# Tuning a nanobody against a Burkholderiaceae phosphotransferase

The starting design is a 112-residue nanobody (VHH), and the model cannot say with confidence how it sits on its target, a phosphotransferase from Burkholderiaceae. All structures and binding effects here are computed predictions, not laboratory measurements.

Target, possibly one domain of the protein: MTNRMGLQGRGSARLTFTAAQFESEILLVSNDYTANAKNVMEVLRLSARAGTEVRIQAIGPDEVAAVKVIAALLTE

Starting nanobody: EVQLVESGGGLVQAGGSLRLSCVASGITSSSNMMAWYRQPPGNERDWVATIIGSLEVYADSVKGRFTVSRDNAKNTLYLQMNSLEPEDTATYYCWDIDYQIWGQGTLVTVSS

A model of the two together, with the target as the first chain:
Amino acid sequence: MTNRMGLQGRGSARLTFTAAQFESEILLVSNDYTANAKNVMEVLRLSARAGTEVRIQAIGPDEVAAVKVIAALLTE
Amino acid sequence: EVQLVESGGGLVQAGGSLRLSCVASGITSSSNMMAWYRQPPGNERDWVATIIGSLEVYADSVKGRFTVSRDNAKNTLYLQMNSLEPEDTATYYCWDIDYQIWGQGTLVTVSS
């Protein structure tokens, strides 16, 4: 679940906007840093960590769909 | 100017079907990442379905009844809506994830 290139530049804005449309809370976890996927500044900070793999954690009524969509965005 | 134009909305009886289209105009390249959203009267905009490449993901409320698809040659996103219920009444919007733009919306009204 680990295409970090999807987070750089426009990728962080795409991910943040898309994450905001889900009711679930969505976290991107890399090493010991955790970003709220709905907060563009936290996502940008994550994207600045070159070589970092990212796990997705979602909790909420649409958590399965949220993980699938966010994972697909990260792999683009 | 880049625009997304939805069409296919209208009034339909419960149990009926409609097919929505979303055509990108002013764009010469296809988008790989698009979604459908809907805004029921008096409510917030809700996610319906997303298509990214070959991946299709649906909200639980529409799974099994709605199908998203796209024709890359026509830069057109489709939403096939079957077994419509009054709760599906909403203005339906397409969203292009890459360009981050909305269409104008098309109204779907499902009567009982």
């Amino acid at each position: 679940m680990t295409n970090r290139m999807g987070l750089q530049g426009r990728g962080s804005a795409r991910l943040t906007f898309t994450a905001a449309q889900f009711e679930s809370e969505i976290l991107l976890v890399s090493n010991d840093y955790t970003a709220n996927a709905k907060n563009v500044m936290e996502v940008l900070r994550l994207s600045a960590r070159a070589g970092t793999e990212v796990r997705i954690q979602a909790i909420g009524p649409d958590e399965v769909a949220a993980v699938k969509v966010i994972a697909a965005l990260l792999t683009e | 100017e880049v625009q997304l134009v939805e069409s296919g909305g209208g009034l339909v009886q419960a149990g009926g079907s409609l097919r929505l289209s979303c055509v990108a105009s002013g764009i010469t390249s296809s988008s790989n990442m698009m979604a459908w959203y809907r805004q029921p009267p008096g409510n917030e905009r809700d996610w319906v379905a997303t298509i990214i490449g070959s991946l299709e993901v649906y909200a639980d409320s529409v799974k099994g009844r709605f199908t998203v698809s796209r024709d890359n040659a026509k830069n057109t996103l489709y939403l096939q809506m079957n077994s419509l219920e009054p709760e599906d009444t909403a203005t339906y919007y397409c969203w292009d994830i890459d360009y981050q733009i909305w269409g104008q919306g098309t109204l779907v009204t499902v009567s009982s």

Residues are numbered sequentially along each chain, not by an antibody scheme. Each mutant is made from the best design so far, the parent, and compared with it.

## 1. Y58V

If Y58V is tested, it should come out ahead of the starting design. The nanobody now has a defined pose, yet Val58, in CDR2, makes no consistent contact with the target. The contacts don't explain the gain, though the smaller side chain may affect how the neighbouring loop sits. This mutant becomes the parent.

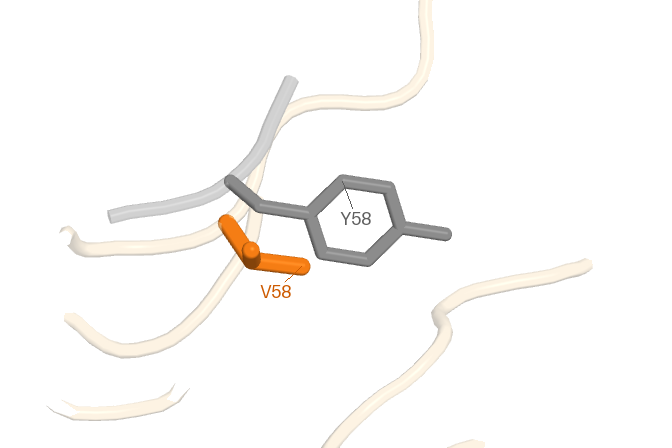
Y58V, with the old side chain gray and the new one orange; target residues, blue in close-ups, are too distant to appear here. These views use one predicted model apiece and draw its polar contacts as dashes; the description keeps to bonds found in a majority of the models.

## 2. Y99Q

Introduced into the binder, Y99Q gives a lower predicted affinity. Tyr99, in CDR3, has no steady partner on the target, but with glutamine there the pose becomes uncertain. No lost contact accounts for this; perhaps the aromatic ring helps shape the loop. Tyrosine stays.

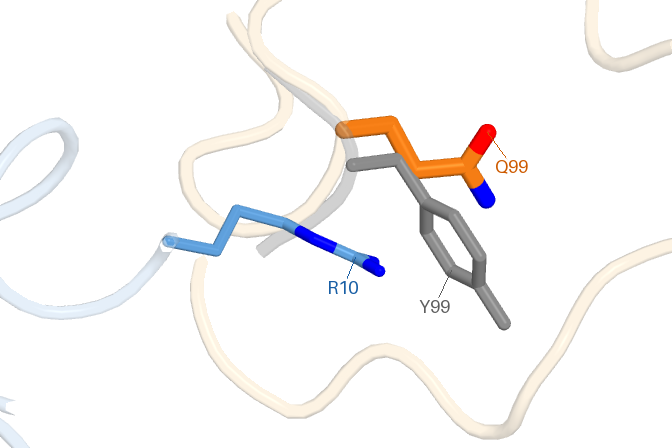
Y99Q beside target Arg10.

## 3. I97N

The I97N mutation is predicted to compromise affinity for the target. In CDR3, Ile97 rests against target Arg14. Asparagine keeps that contact and adds a backbone hydrogen bond to it, while binder Asn32, Met33 and Trp47 pick up target Glu76, Thr18 and Ala65, respectively. However, binder Asp98 loses its salt bridges to target Arg10 and Arg14, which may outweigh those gains. The parent stands.

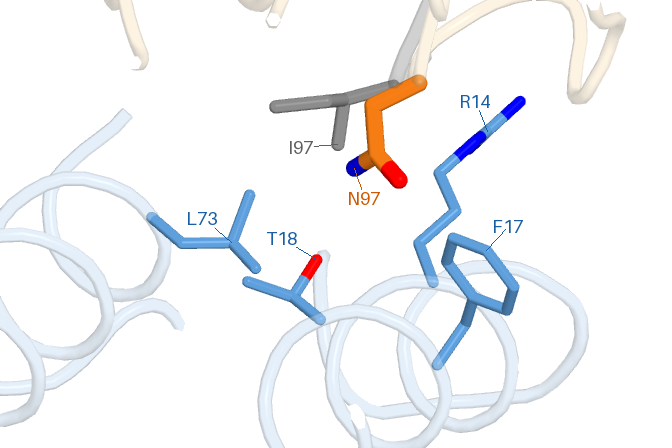
I97N among target Arg14, Phe17, Thr18 and Leu73.

## 4. I52G

In this model, I52G appears to leave the binder worse at binding the target. Ile52, in CDR2, covers Ala72 and Leu73 on a target helix, plus Glu76 just beyond it. Glycine has no side chain to bury that largely nonpolar patch, a likely reason why no reliable pose emerges. Isoleucine is kept.

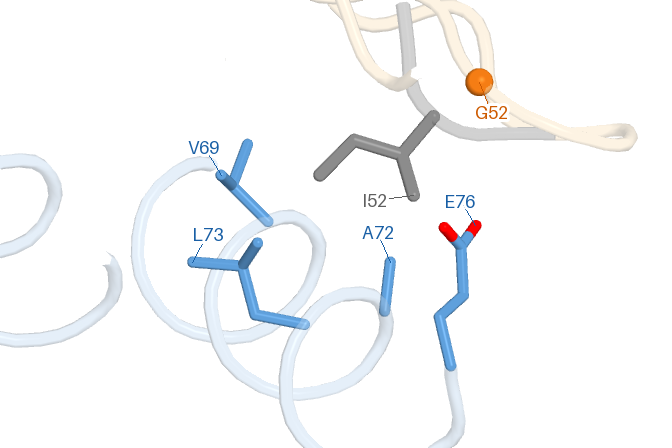
I52G facing target Val69, Ala72, Leu73 and Glu76.

## 5. V57P

In terms of predicted binding, V57P makes the binder inferior to the parent. Val57, in CDR2, touches target Ala65 and Val69, one helical turn apart. Proline keeps only Val69, and the nanobody sits differently. Its restricted backbone and missing amide hydrogen may distort this stretch, and the mutation is dropped.

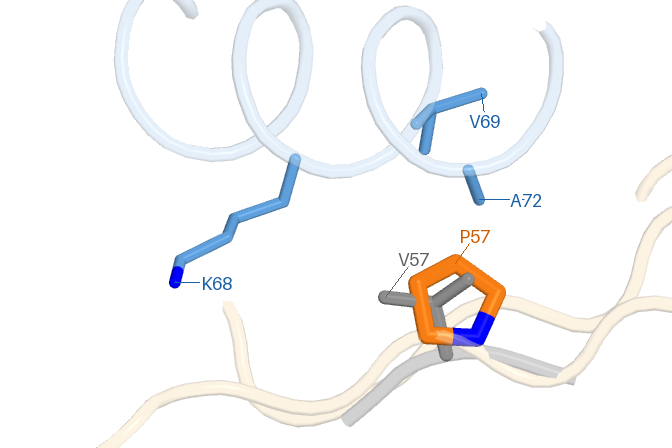
V57P with target Lys68, Val69 and Ala72, the parent overlaid on the mutant's pose.

## 6. Y99R

If Y99R is tested, it should fall far behind the parent. Binder Tyr99 has no steady contact to lose, yet the arginine mutant cannot be placed reliably. A positive charge near target Arg10 could be unfavorable, but neutral glutamine also falls short, so losing the ring probably matters too.

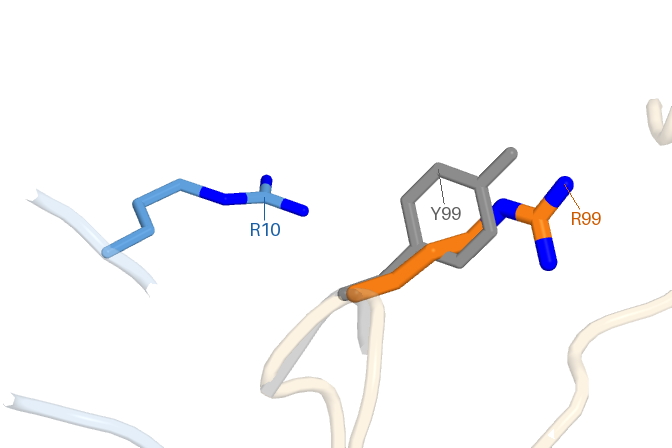
Y99R near target Arg10, overlaid on the parent's pose.

## 7. I52V

Introduced into the binder, I52V sharply reduces predicted affinity. Valine is just one carbon shorter, but the parent's packing against target Ala72, Leu73 and Glu76 gives way to an uncertain pose. The site seems sensitive to exact shape, although the contacts don't explain why valine costs more than glycine.

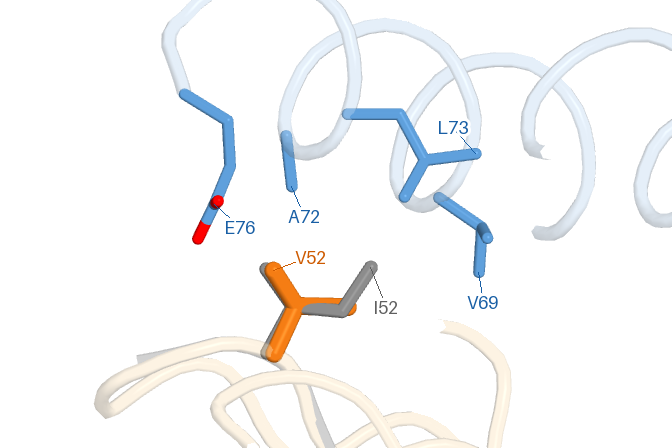
I52V opposite target Val69, Ala72, Leu73 and Glu76.

## 8. I97T

The I97T mutation is expected to compromise affinity severely. Threonine retains isoleucine's branching but is shorter and carries a hydroxyl, and the mutant has no dependable pose. Binder Ile97 plausibly offers a nonpolar surface to the hydrocarbon stem of target Arg14, which threonine would match poorly.

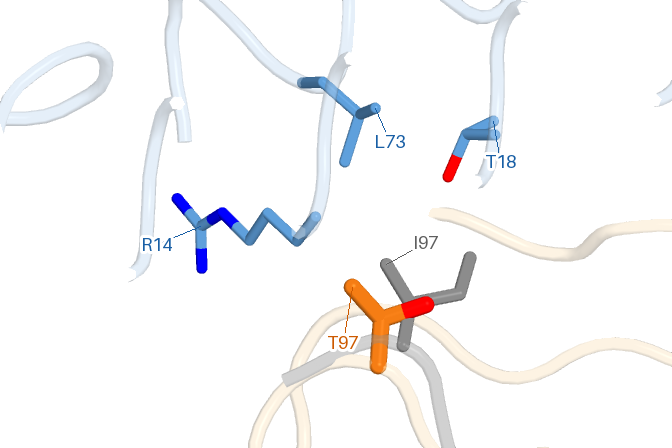
I97T in the parent's pose, with target Arg14, Thr18 and Leu73.

## 9. I97Q

In this model, I97Q appears to leave the binder far worse at binding the target. Where binder Ile97 leans on target Arg14, glutamine yields no clear docking arrangement. Polar replacements of different lengths have now all lost, suggesting that this position needs hydrophobic character. The parent still carries only Y58V.

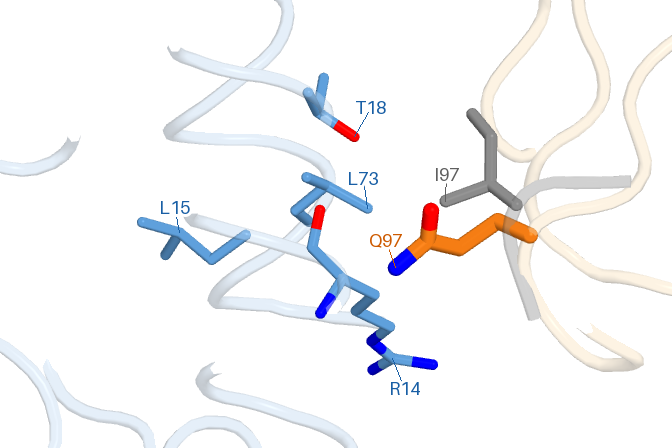
I97Q in the parent's pose, with target Arg14, Leu15, Thr18 and Leu73.

## 10. M33P

In terms of predicted binding, M33P makes the binder superior to the parent. Met33, in CDR1, lies against target Arg14 and Glu76, whereas Pro33 meets target Leu73. A compact nonpolar ring suits leucine, and proline may also stiffen the loop. Binder Asp98 loses its salt bridge to target Arg10, so that pairing seems dispensable. M33P is carried forward with Y58V.

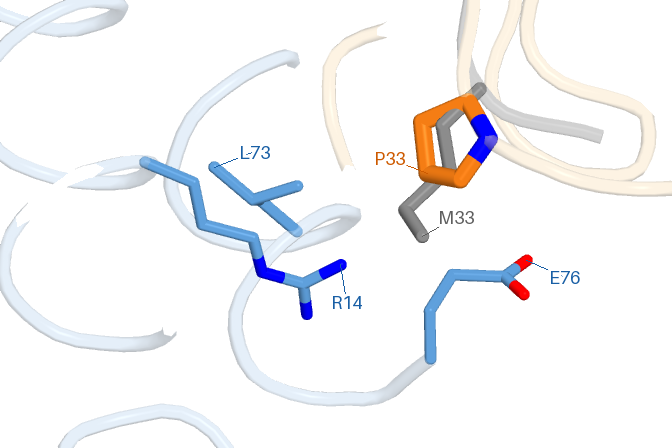
M33P alongside target Arg14, Leu73 and Glu76.

## 11. L55V

If L55V is tested, it should come out far behind the new parent. Leu55, in CDR2, lies across target Lys68 and Ala72, and with valine the pose is no longer well defined. Valine is hydrophobic too, but it is shorter and branches nearer the backbone, so it may not reach the helix.

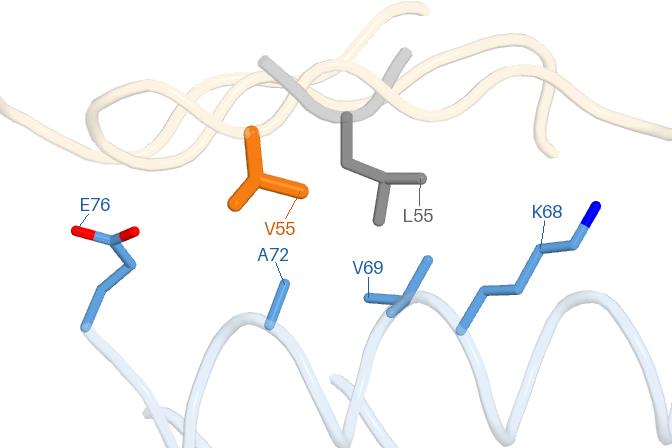
L55V with target Lys68, Val69, Ala72 and Glu76.

## 12. L55A

Introduced into the binder, L55A gives a much weaker computed affinity. Instead of leucine's contacts with target Lys68 and Ala72, alanine only grazes target Glu76, and the nanobody shifts. Binder Val57 leaves target Ala65 and Val69, and binder Trp102 leaves target Phe17.

Binder Pro33 and Trp47 gain contacts with target Arg14 and Lys68, respectively, but binder Glu44 approaches the similarly charged target Glu23. Leucine apparently helps hold the whole interface in register.

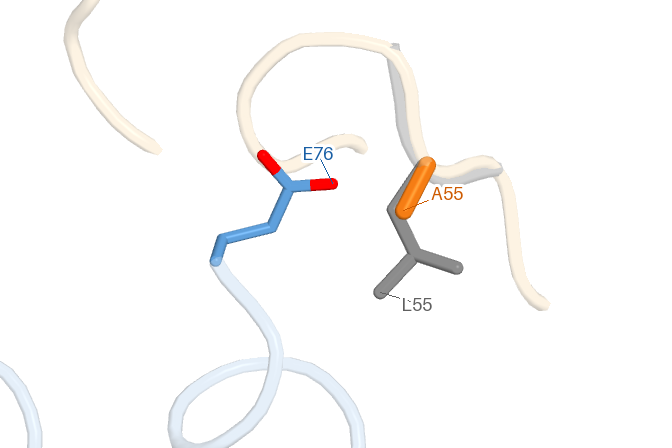
L55A near target Glu76, the parent overlaid on the mutant's pose.

## 13. L55D

The L55D mutation is predicted to cost a great deal of affinity. Aspartate could in principle pair with target Lys68, but no credible pose results. Binder Leu55 probably uses the lysine's hydrocarbon stem and the methyl of target Ala72, poor surroundings for a short, charged side chain.

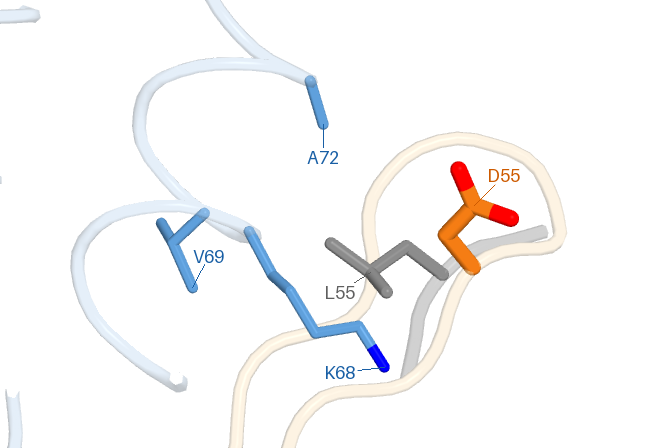
L55D facing target Lys68, Val69 and Ala72.

## 14. L55Y

In this model, L55Y appears to leave the binder much poorer at binding the target. Leucine's fit against target Lys68 and Ala72 is replaced by an unresolved pose. Extra bulk is evidently no substitute, perhaps because a long, flat ring cannot nestle where the branched leucine does.

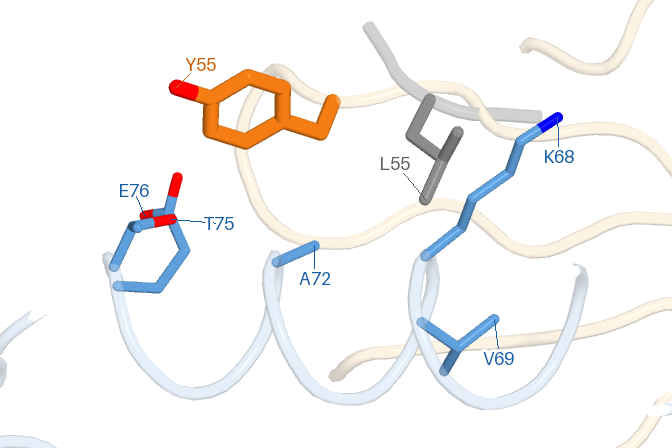
L55Y among target Lys68, Val69, Ala72, Thr75 and Glu76.

## 15. I52P

In terms of modelled binding, I52P makes the binder far inferior to the parent. Binder Ile52 here touches target Val69 as well as Ala72, Leu73 and Glu76, while the proline mutant has no trustworthy placement. Proline likely sacrifices that reach and may also bend CDR2. The parent is unchanged.

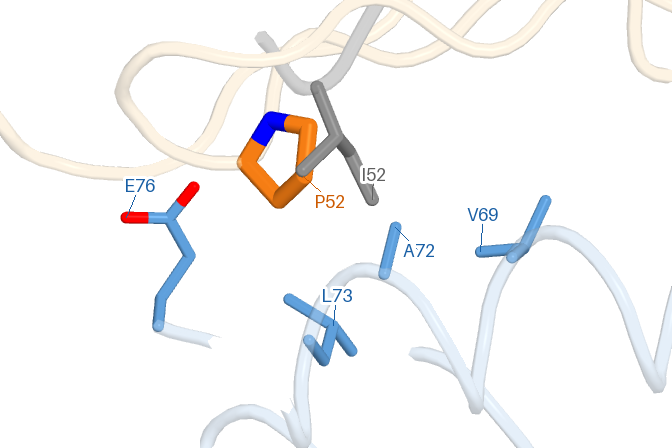
I52P beside target Val69, Ala72, Leu73 and Glu76.

## 16. T50H

If T50H is tested, it should come out ahead of the parent. At this CDR2 position, threonine and histidine both contact target Val69. The difference appears nearby, as binder Leu55 adds target Val69 and binder Val57 adds target Lys68. The larger side chain may seat the loop more snugly along the helix. T50H joins Y58V and M33P in the parent.

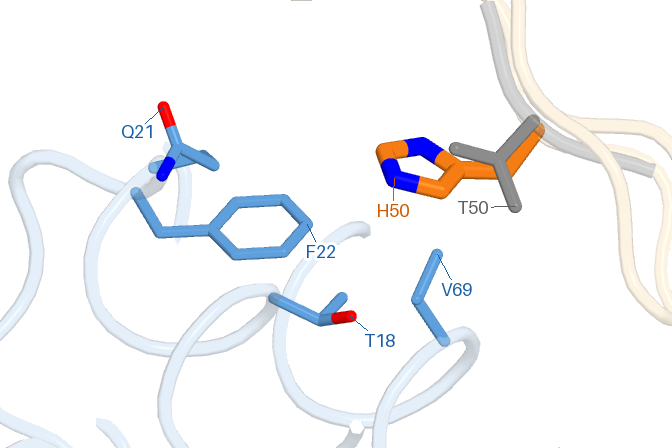
T50H with target Thr18, Gln21, Phe22 and Val69.

## 17. L55V with His50 present

Introduced into this parent, L55V again gives a greatly reduced predicted affinity. Binder Leu55 now spans target Lys68, Val69 and Ala72, and valine once more leaves the pose in doubt. The preference for leucine holds with either threonine or histidine at binder position 50.

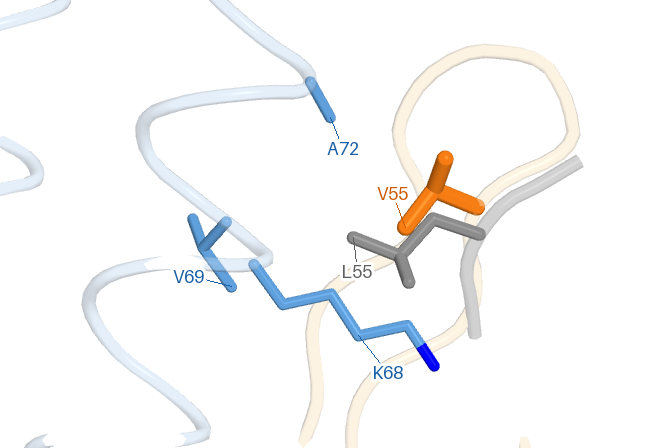
L55V opposite target Lys68, Val69 and Ala72.

## 18. P33V

The P33V mutation is expected to compromise affinity heavily. Binder Pro33 sits against target Leu73, and although valine is also small and nonpolar, it produces no convincing pose. Since methionine does support a pose in an earlier parent, proline is not the only residue tolerated; valine's branching next to the backbone may be the problem. Proline stays.

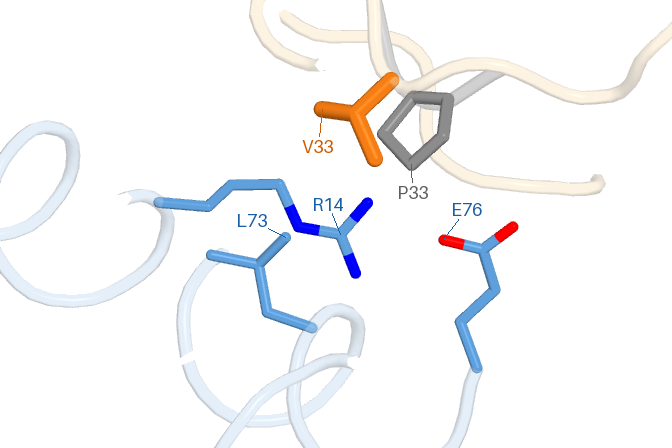
P33V near target Arg14, Leu73 and Glu76.

## 19. Y99W

In this model, Y99W appears to leave the binder about as good at binding as before. Binder Tyr99 now rests on target Arg10, while tryptophan makes a backbone hydrogen bond to that residue instead. Together with the glutamine and arginine results, this suggests that either aromatic ring will serve. With no clear gain, tyrosine is retained.

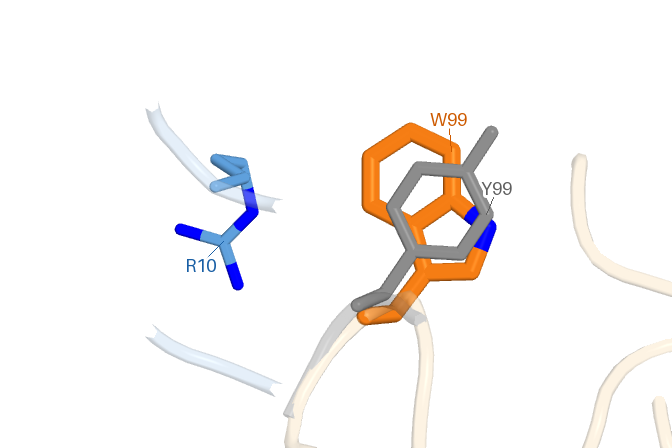
Y99W next to target Arg10.

## What this target wants from a binder

The best design combines M33P, T50H and Y58V. It has a confidently modelled interface and is predicted to bind far better than the start.

Final nanobody: EVQLVESGGGLVQAGGSLRLSCVASGITSSSNPMAWYRQPPGNERDWVAHIIGSLEVVADSVKGRFTVSRDNAKNTLYLQMNSLEPEDTATYYCWDIDYQIWGQGTLVTVSS

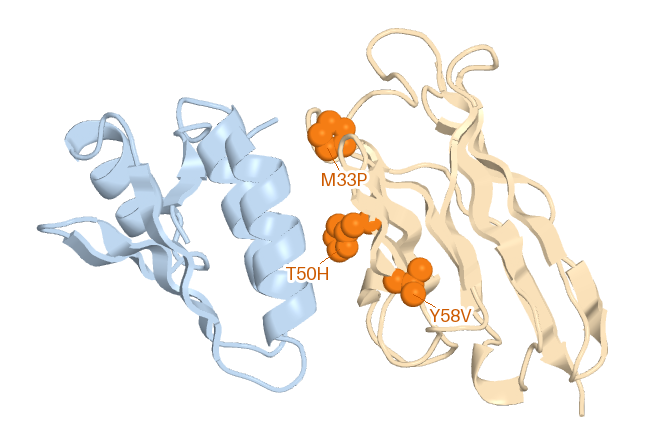
The final complex, with the target pale blue, the binder pale orange and the side chains that differ from the start as orange spheres.

The predictions favor closely fitted, mostly nonpolar packing along the target helix that runs through Ala65, Lys68, Val69, Ala72 and Leu73. On the binder, that means isoleucine at 52, leucine at 55 and valine at 57, supported by histidine at 50 and proline at 33. Valine is preferred to tyrosine at 58, apparently for indirect reasons.

Around target Arg10 and Arg14, they favor a binder with hydrophobic Ile97, an aromatic residue at 99 and acidic Asp98, which forms a salt bridge to target Arg14. Binder Gln100 also touches that arginine. Binder Trp95 and Trp102 meet target Phe17, binder Tyr37 meets target Gln21, and binder Trp47 covers target Gln21, Phe22 and Ala65. These last contacts, and those of Asp98 and Gln100, are not probed by mutating the residues themselves.

The changes to avoid in the binder, according to the predictions, are shortening Ile52 or Leu55 even by one carbon, putting aspartate or tyrosine at 55, making 97 polar, removing the ring at 99, and placing valine at 33 or proline at 52 or 57. Hydrophobicity alone does not appear to be enough on this surface, where side-chain length and branching also need to fit.